The target is a Roadblock/LAMTOR2 domain-containing protein from Curtobacterium: MSDNENDDLIRATIDLARFAGASKGVFIERDGVPIGVTDIGTVGVPAFILALRAAAHATSSEALTREVSEALAQLDAEHDTAEVVHILFGSIVVLARSYLAPAYERLDAAGDDLGDATSRQWAMLRRALAEDDPTPTS

The starting design is a 67-residue minibinder: NEKIELLGVKAEIKPDDTLVLTAEKEGLSFRLEIDTSFYKPTKNDIEIAILFFKFHVIYYVLYYEKN

Backbone model:
Amino acid sequence: MSDNENDDLIRATIDLARFAGASKGVFIERDGVPIGVTDIGTVGVPAFILALRAAAHATSSEALTREVSEALAQLDAEHDTAEVVHILFGSIVVLARSYLAPAYERLDAAGDDLGDATSRQWAMLRRALAEDDPTPTS
Amino acid sequence: NEKIELLGVKAEIKPDDTLVLTAEKEGLSFRLEIDTSFYKPTKNDIEIAILFFKFHVIYYVLYYEKN
Repeated sequence: MSDNENDDLIRATIDLARFAGASKGVFIERDGVPIGVTDIGTVGVPAFILALRAAAHATSSEALTREVSEALAQLDAEHDTAEVVHILFGSIVVLARSYLAPAYERLDAAGDDLGDATSRQWAMLRRALAEDDPTPTS
Repeated sequence: NEKIELLGVKAEIKPDDTLVLTAEKEGLSFRLEIDTSFYKPTKNDIEIAILFFKFHVIYYVLYYEKN
């Protein structure tokens, strides 16, 4: 791993921790009246950590399965179910934006259009789902 | 004045280097303020912040409505 690539990963992790730590929480009002403040940081950092663990083991099915299973057990022990669902949603976003997107950009620069091909695969599937035949069970 | 709107979340960096995210859902107003004076966020950083904020808003509303 190059020093530049390692620095990018460390910077992204630090940036997410700064995001969670630099805020005073999410302020909530109803009809202009303050009703509370909630802590967004309890979801963001664990989501990033889960995404990183999955990304780091993406090329080994056995290692990925082990890491995800261990991470889920740890999350279940440390968070309630609603928080775990939040963390899982967040980790999907982090995987896509922090690891897949930069990888697609590097592949595209090297003449590999995997990112565009993946987008086309989704467009084809989305069209097929929208055109779903109501009589497939006849 | 740099302003971004995505998924119903408005994001703006104020002159004092505070990134402000706001959203409204189910009669509630949500606001998150992030000090960016020590690190200037990229557009990607702001979009990631928007997504985390939006998920938080959705789950707060779902949890709050159960009560």

The site combines an exposed strand with neighboring helices. The binder's fourth strand pairs with the target's strand at Phe27 and Glu29, while the binder's helix lies across a largely hydrophobic surface that includes the target's Phe19, Val26, Ile40, Phe89 and Val93, with Arg97 at one end. All structures and effects on binding described here come from a model's predictions, not from measurements. Each variant is built on and compared with the baseline, the best design up to that point, and swaps are always in the binder.

The first variant changes leucine 51 to glutamate, in the helix, and is predicted to be harmless, with no clear gain. Leu51 rests against the target's Val93, whereas glutamate turns to Arg97 and forms a salt bridge. The new charge pair may simply offset the lost hydrophobic contact. The baseline keeps leucine.

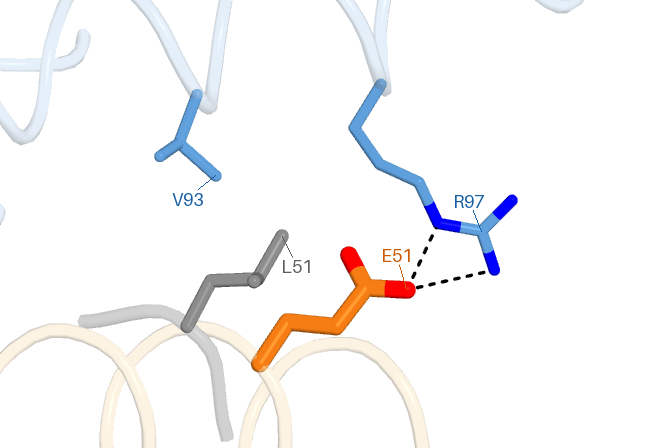
Leucine 51 to glutamate near the target's Val93 and Arg97, with the old side chain in gray, the new one in orange and target residues in blue. Throughout, dashed lines are the polar contacts of just the one model drawn; only those that persist from model to model count as bonds in the text.

With leucine 32 to glutamate, in the fourth strand, predicted affinity is much higher. Glutamate keeps leucine's contacts with the target's Ser23, Val26 and Ile40 and adds a hydrogen bond to Ser23. Next to it, the binder's Glu33 gains a backbone hydrogen bond with the target's Lys24, and Ile34 settles against Ala22 and Ser23. A side chain with a nonpolar stem and a polar tip seems to suit this spot, and the longer strand pairing may account for much of the gain. This variant becomes the baseline.

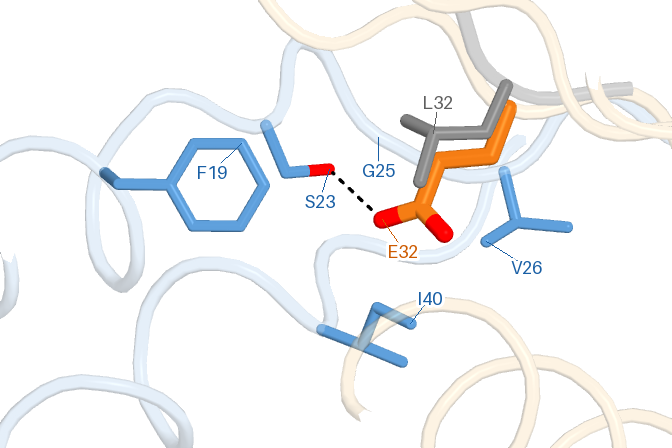
Leucine 32 to glutamate, with the target's Phe19, Ser23, Gly25, Val26 and Ile40.

Swapping histidine 56 to phenylalanine lowers predicted affinity. From the helix, His56 touches the target's Val26, Thr38, Ile40 and His86, and hydrogen bonds to both Thr38 and His86. Phenylalanine keeps those neighbors and reaches Ile28 too, but its ring cannot make either bond. The extra packing apparently does not pay for leaving two polar groups without their partner, and histidine stays.

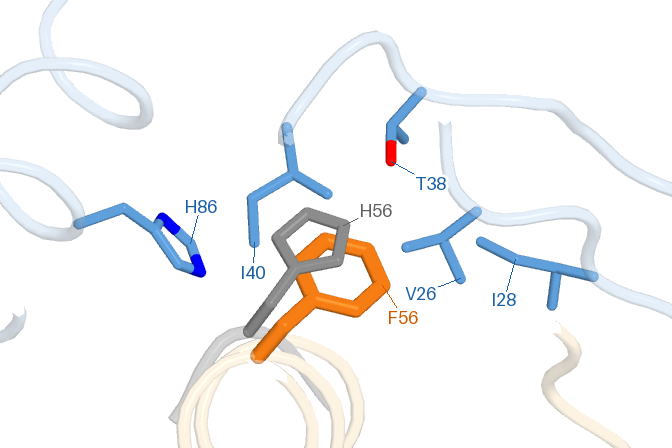
Histidine 56 to phenylalanine among the target's Val26, Ile28, Thr38, Ile40 and His86.

Glutamate 32 to threonine scores far below the baseline. Threonine still hydrogen bonds to the target's Ser23 and adds a bond to the Gly25 backbone, but the shorter side chain no longer packs against Ser23 or Ile40. The backbone bond between the binder's Asp35 and the target's Ala22 also disappears. Hydrogen bonding at position 32 is evidently not enough, so glutamate remains.

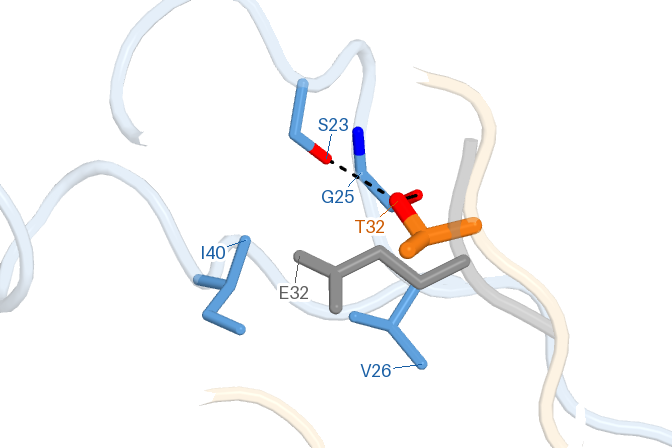
Glutamate 32 to threonine beside the target's Ser23, Gly25, Val26 and Ile40.

Asparagine 44 to tyrosine, early in the helix, is predicted to be very harmful. The small amide of Asn44 hydrogen bonds to both the backbone and the side chain of the target's Arg97. Tyrosine only leans against that arginine, and losing both bonds probably loosens this end of the helix. The swap is dropped.

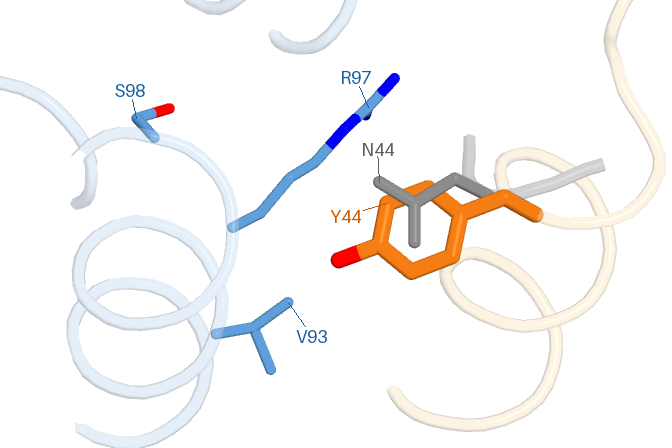
Asparagine 44 to tyrosine, with the target's Val93, Arg97 and Ser98.

The next variant combines aspartate 35 to isoleucine with isoleucine 48 to leucine, and predicted affinity falls sharply. In the strand, Ile35 keeps the backbone bond to the target's Ala22 and adds contact with Lys24. In the helix, Leu48 keeps Val93 and Arg97 and also reaches Phe19. Elsewhere, though, the binder's Asn44 loses its bonds to Arg97, and its Asp45 comes close to the target's like-charged Asp15. The helix may have shifted unfavorably, but neither swap can be blamed individually, and neither is kept.

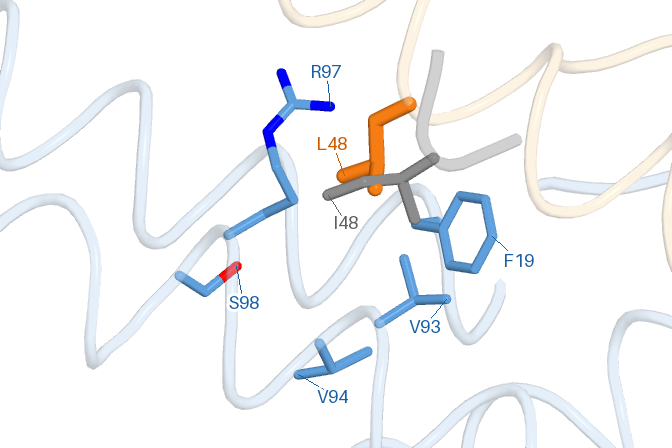
Isoleucine 48 to leucine, with the target's Phe19, Val93, Val94, Arg97 and Ser98.

Isoleucine 48 to arginine, on its own, also scores far below the baseline. Ile48 sits against the target's Val93 and Arg97, but with arginine the model cannot place the binder reliably, so there are no new contacts to read. A long, positively charged side chain plausibly fits poorly between a hydrophobic residue and another arginine. Isoleucine stays.

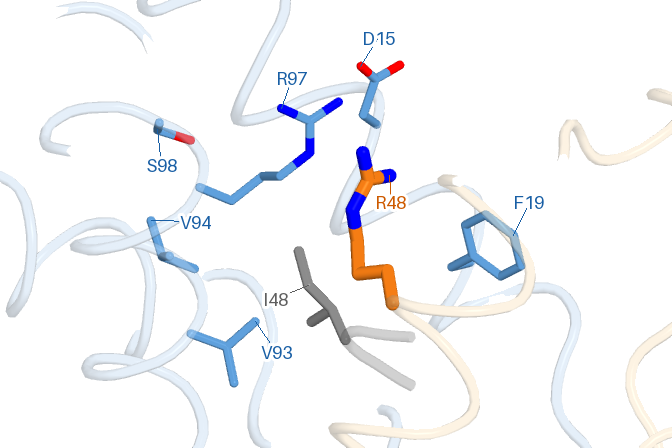
Isoleucine 48 to arginine, with the target's Asp15, Phe19, Val93, Val94, Arg97 and Ser98.

Changing leucine 28 to isoleucine leaves predicted affinity about the same. At this end of the fourth strand, leucine touches the target's Ile28 and Arg30, while the replacement touches only Arg30. The lost contact seems to matter little, but with nothing gained, the baseline retains leucine.

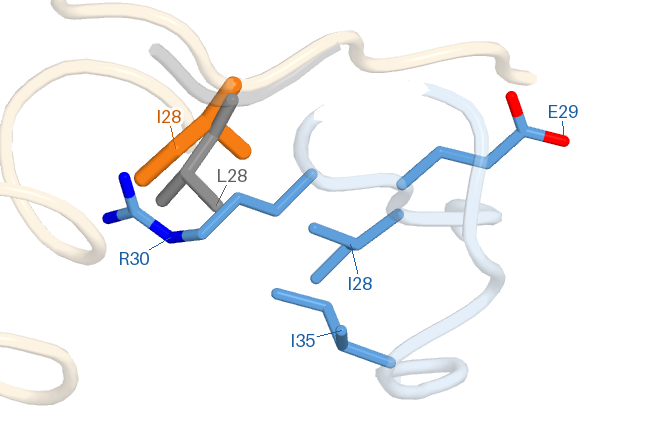
Leucine 28 to isoleucine near the target's Ile28, Glu29, Arg30 and Ile35.

Glutamate 26 to methionine is predicted to be harmless as well. This loop position only grazes the target's Arg30 with either side chain, so the negative charge appears to contribute little. The baseline is unchanged.

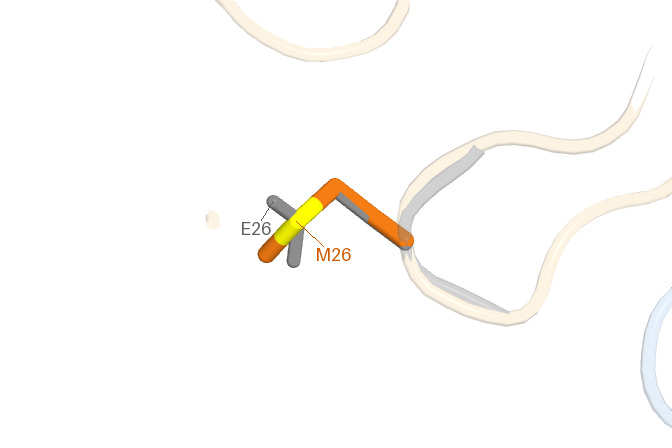
Glutamate 26 to methionine, with no target residue close enough to be drawn.

When glutamate 47 to aspartate is paired with isoleucine 48 to glutamine, predicted affinity is much lower. In the baseline, Glu47 forms a salt bridge with the target's Arg97, and Ile48 lies against Val93 and Arg97. The variant has no dependable bound arrangement. Shortening the acid could strain the salt bridge, and a polar amide could weaken the hydrophobic packing, but the two effects cannot be separated. Both swaps are discarded.

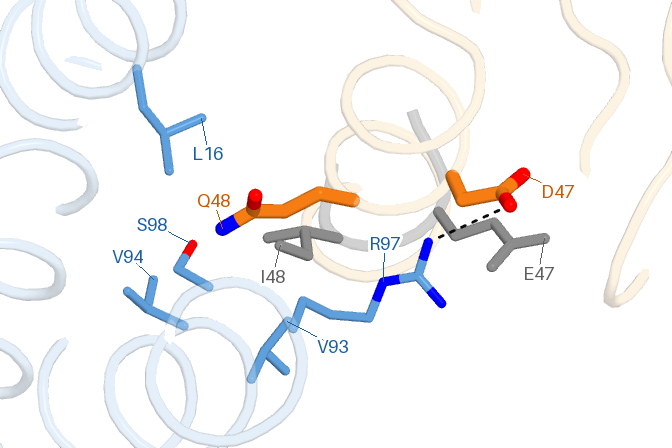
Isoleucine 48 to glutamine and glutamate 47 to aspartate, with the target's Leu16, Val93, Val94, Arg97 and Ser98.

Alanine 49 to lysine, in the helix, is predicted to be helpful. Alanine scarcely reaches the target's Phe19, whereas lysine lies along Phe19 and Ala20 and hydrogen bonds to the backbone of both. These residues are at the end of a target helix, where free carbonyl oxygens make good partners for a positive amino group, which likely explains the gain. The binder's Phe52 also trades contact with the target's Ala47 for His86. Lys49 joins Glu32 in the baseline.

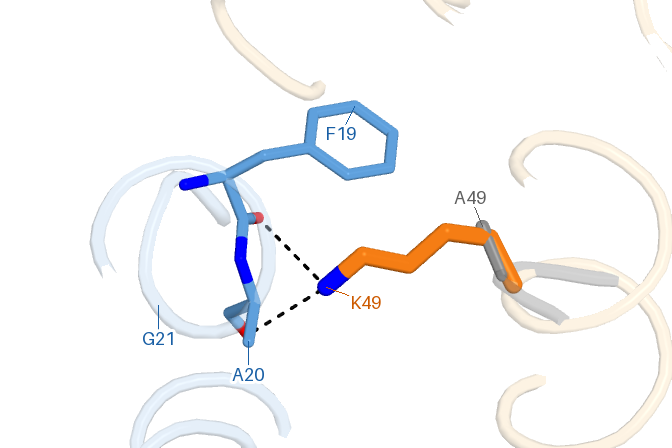
Alanine 49 to lysine beside the target's Phe19, Ala20 and Gly21.

With glutamate 26 to tyrosine, predicted affinity decreases greatly, and the model no longer settles on a trustworthy complex. Glu26 makes only a glancing contact with the target's Arg30, and methionine was tolerated here, so the contacts do not explain the result. The bulky ring might disturb the binder's own loop. Glutamate is retained.

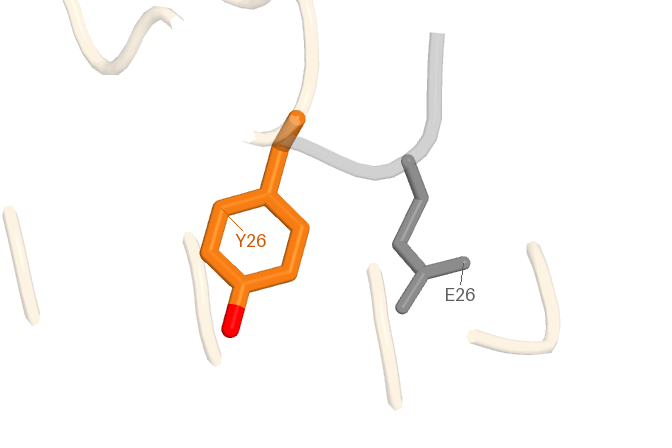
Glutamate 26 to tyrosine, with the variant laid onto the baseline's pose and no target residue close enough to be drawn.

Isoleucine 48 to phenylalanine is predicted to be strongly harmful. The ring keeps contact with the target's Val93 and gains Val94, but leaves Arg97. Backbone-directed hydrogen bonds also go, from the binder's Asp35, Asn44 and Lys49 to the target's Ala22, Arg97 and Phe19 respectively. This suggests that a larger side chain pushes the binder out of position, so being hydrophobic is not sufficient here. Ile48 stays.

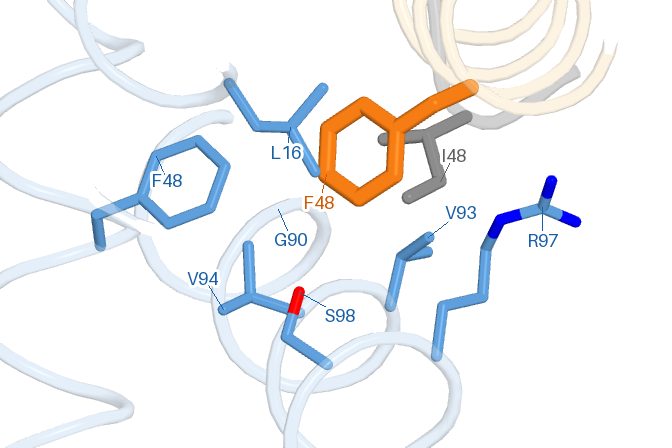
Isoleucine 48 to phenylalanine, with the target's Leu16, Phe48, Gly90, Val93, Val94, Arg97 and Ser98.

Two strand swaps together, arginine 31 to lysine and glutamate 32 to glutamine, score far below the baseline. Lys31 preserves the backbone pairing with the target's Phe27, and Gln32 still hydrogen bonds to Ser23 and touches Val26, though it no longer packs against Ser23. Further off, the binder's Asp35 loses its bond to Ala22, and Phe52 and His56 lose their packing with the target's His86. Removing the charge at position 32 may be responsible, but the swap at 31 cannot be excluded. Neither is carried forward.

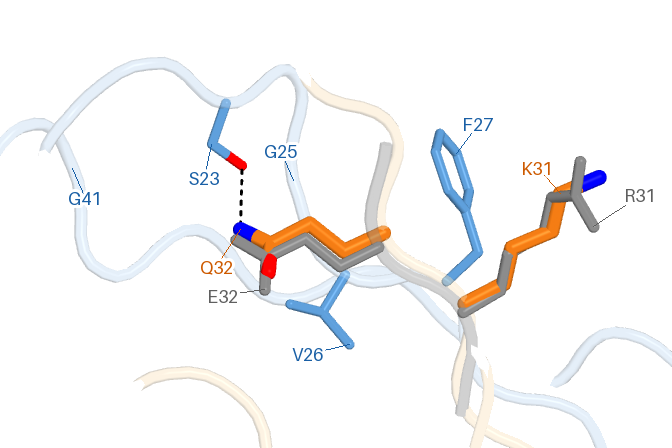
Glutamate 32 to glutamine and arginine 31 to lysine, with the target's Ser23, Gly25, Val26, Phe27 and Gly41.

For glycine 27 to aspartate combined with aspartate 35 to leucine, predicted affinity is far lower. In the baseline, the loop residue Gly27 lightly brushes the target's Glu29, Arg30 and Asp31, and Asp35 pairs through its backbone with Ala22. The variant's placement is too uncertain to show what changes. An aspartate could restrict the turn or repel the nearby target acids, and the leucine could unsettle the strand's end. Both are left behind.

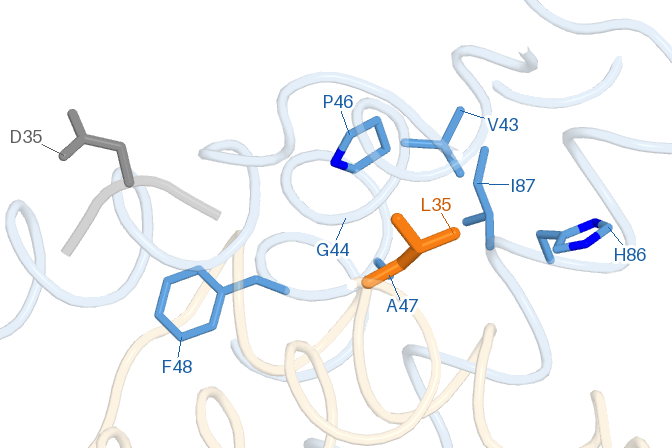
Aspartate 35 to leucine, with the variant laid onto the baseline's pose and the target's Val43, Gly44, Pro46, Ala47, Phe48, His86 and Ile87 drawn.

Asparagine 44 to aspartate decreases predicted affinity. Aspartate forms a salt bridge with the target's Arg97 but gives up asparagine's hydrogen bonds and packing there. Unlike an amide, a carboxylate cannot donate a hydrogen bond to a backbone carbonyl. Together with the tyrosine result, this suggests that the bond to the Arg97 backbone is worth more than another charge pair. Asparagine is kept.

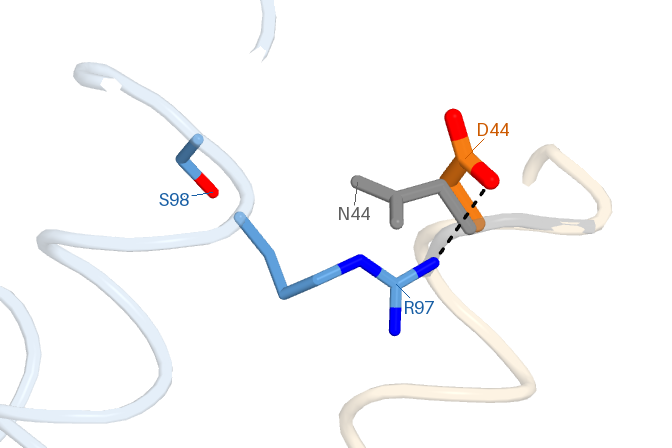
Asparagine 44 to aspartate beside the target's Arg97 and Ser98.

Glutamate 32 to lysine brings a large drop in predicted affinity. Lysine has the same contacts with the target's Ser23 and Val26, including the hydrogen bond, so these do not explain the loss. As in the threonine and glutamine variants, however, the binder's Asp35 comes unpaired from Ala22. The negative charge may help seat this end of the strand, perhaps through the nearby target Lys24, although no direct salt bridge from Glu32 appears. The baseline keeps glutamate.

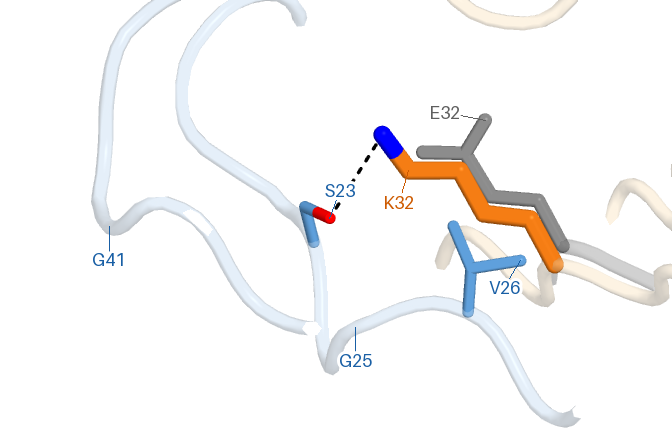
Glutamate 32 to lysine, with the target's Ser23, Gly25, Val26 and Gly41.

With leucine 7 to glycine and leucine 51 to glutamate together, predicted affinity increases. Position 7 is in a loop and has no consistent target contact before or after. Glu51 forms a salt bridge with the target's Arg97 and this time also keeps contact with Val93, while the binder's Asn44 gives up its bond to the Arg97 side chain. Glu51 alone was neutral in the starting design, so the gain could come from its new context, from an indirect effect of glycine, or from both. Both swaps are carried forward.

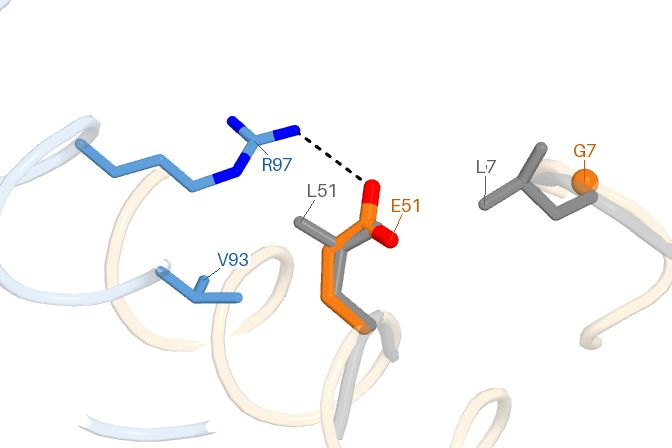
Leucine 51 to glutamate and leucine 7 to glycine, with the target's Val93 and Arg97.

This design is the best overall. It differs from the start by Gly7, Glu32, Lys49 and Glu51, its predicted affinity is much higher, and its interface is modelled with confidence.

Its sequence is: NEKIELGGVKAEIKPDDTLVLTAEKEGLSFREEIDTSFYKPTKNDIEIKIEFFKFHVIYYVLYYEKN

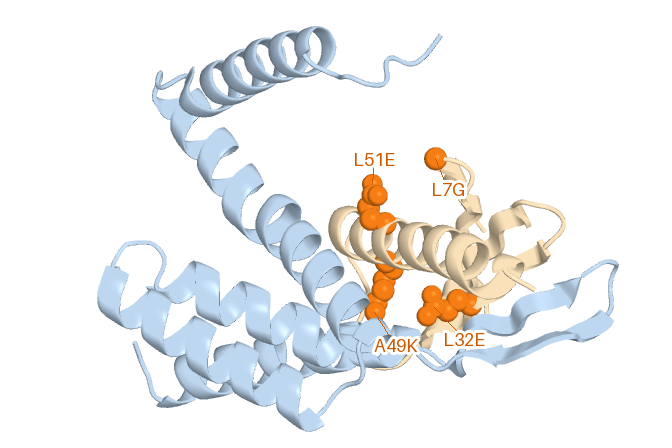
The final complex, with the target in pale blue, the binder in pale orange and the side chains that differ from the start as orange spheres.

The predictions favor a binder whose strand, from position 29 to 35, pairs with the target's backbone at Glu29, Phe27, Lys24 and Ala22. Glutamate is the preferred residue at 32, facing Ser23 and Val26. On the binder's helix, they favor isoleucine at 48 against Val93, lysine at 49 reaching the backbone of Phe19 and Ala20, and histidine at 56 bonding to Thr38 and His86. The target's Arg97 is best met by asparagine at 44, with glutamates at 47 and 51 supplying salt bridges, though neither glutamate's benefit is isolated. The binder's Phe52, Phe55, Tyr59 and Tyr60 cover much of the remaining hydrophobic surface, but are untested by swaps.

The predictions argue against threonine or lysine at 32, tyrosine or aspartate at 44, arginine or phenylalanine at 48, phenylalanine at 56 and tyrosine at 26. Both variants that put a hydrophobic residue at 35 fare poorly too, though each carries a second swap. Overall, the model prefers side chains that add polar contacts while preserving the strand pairing and the snug fit of the helix.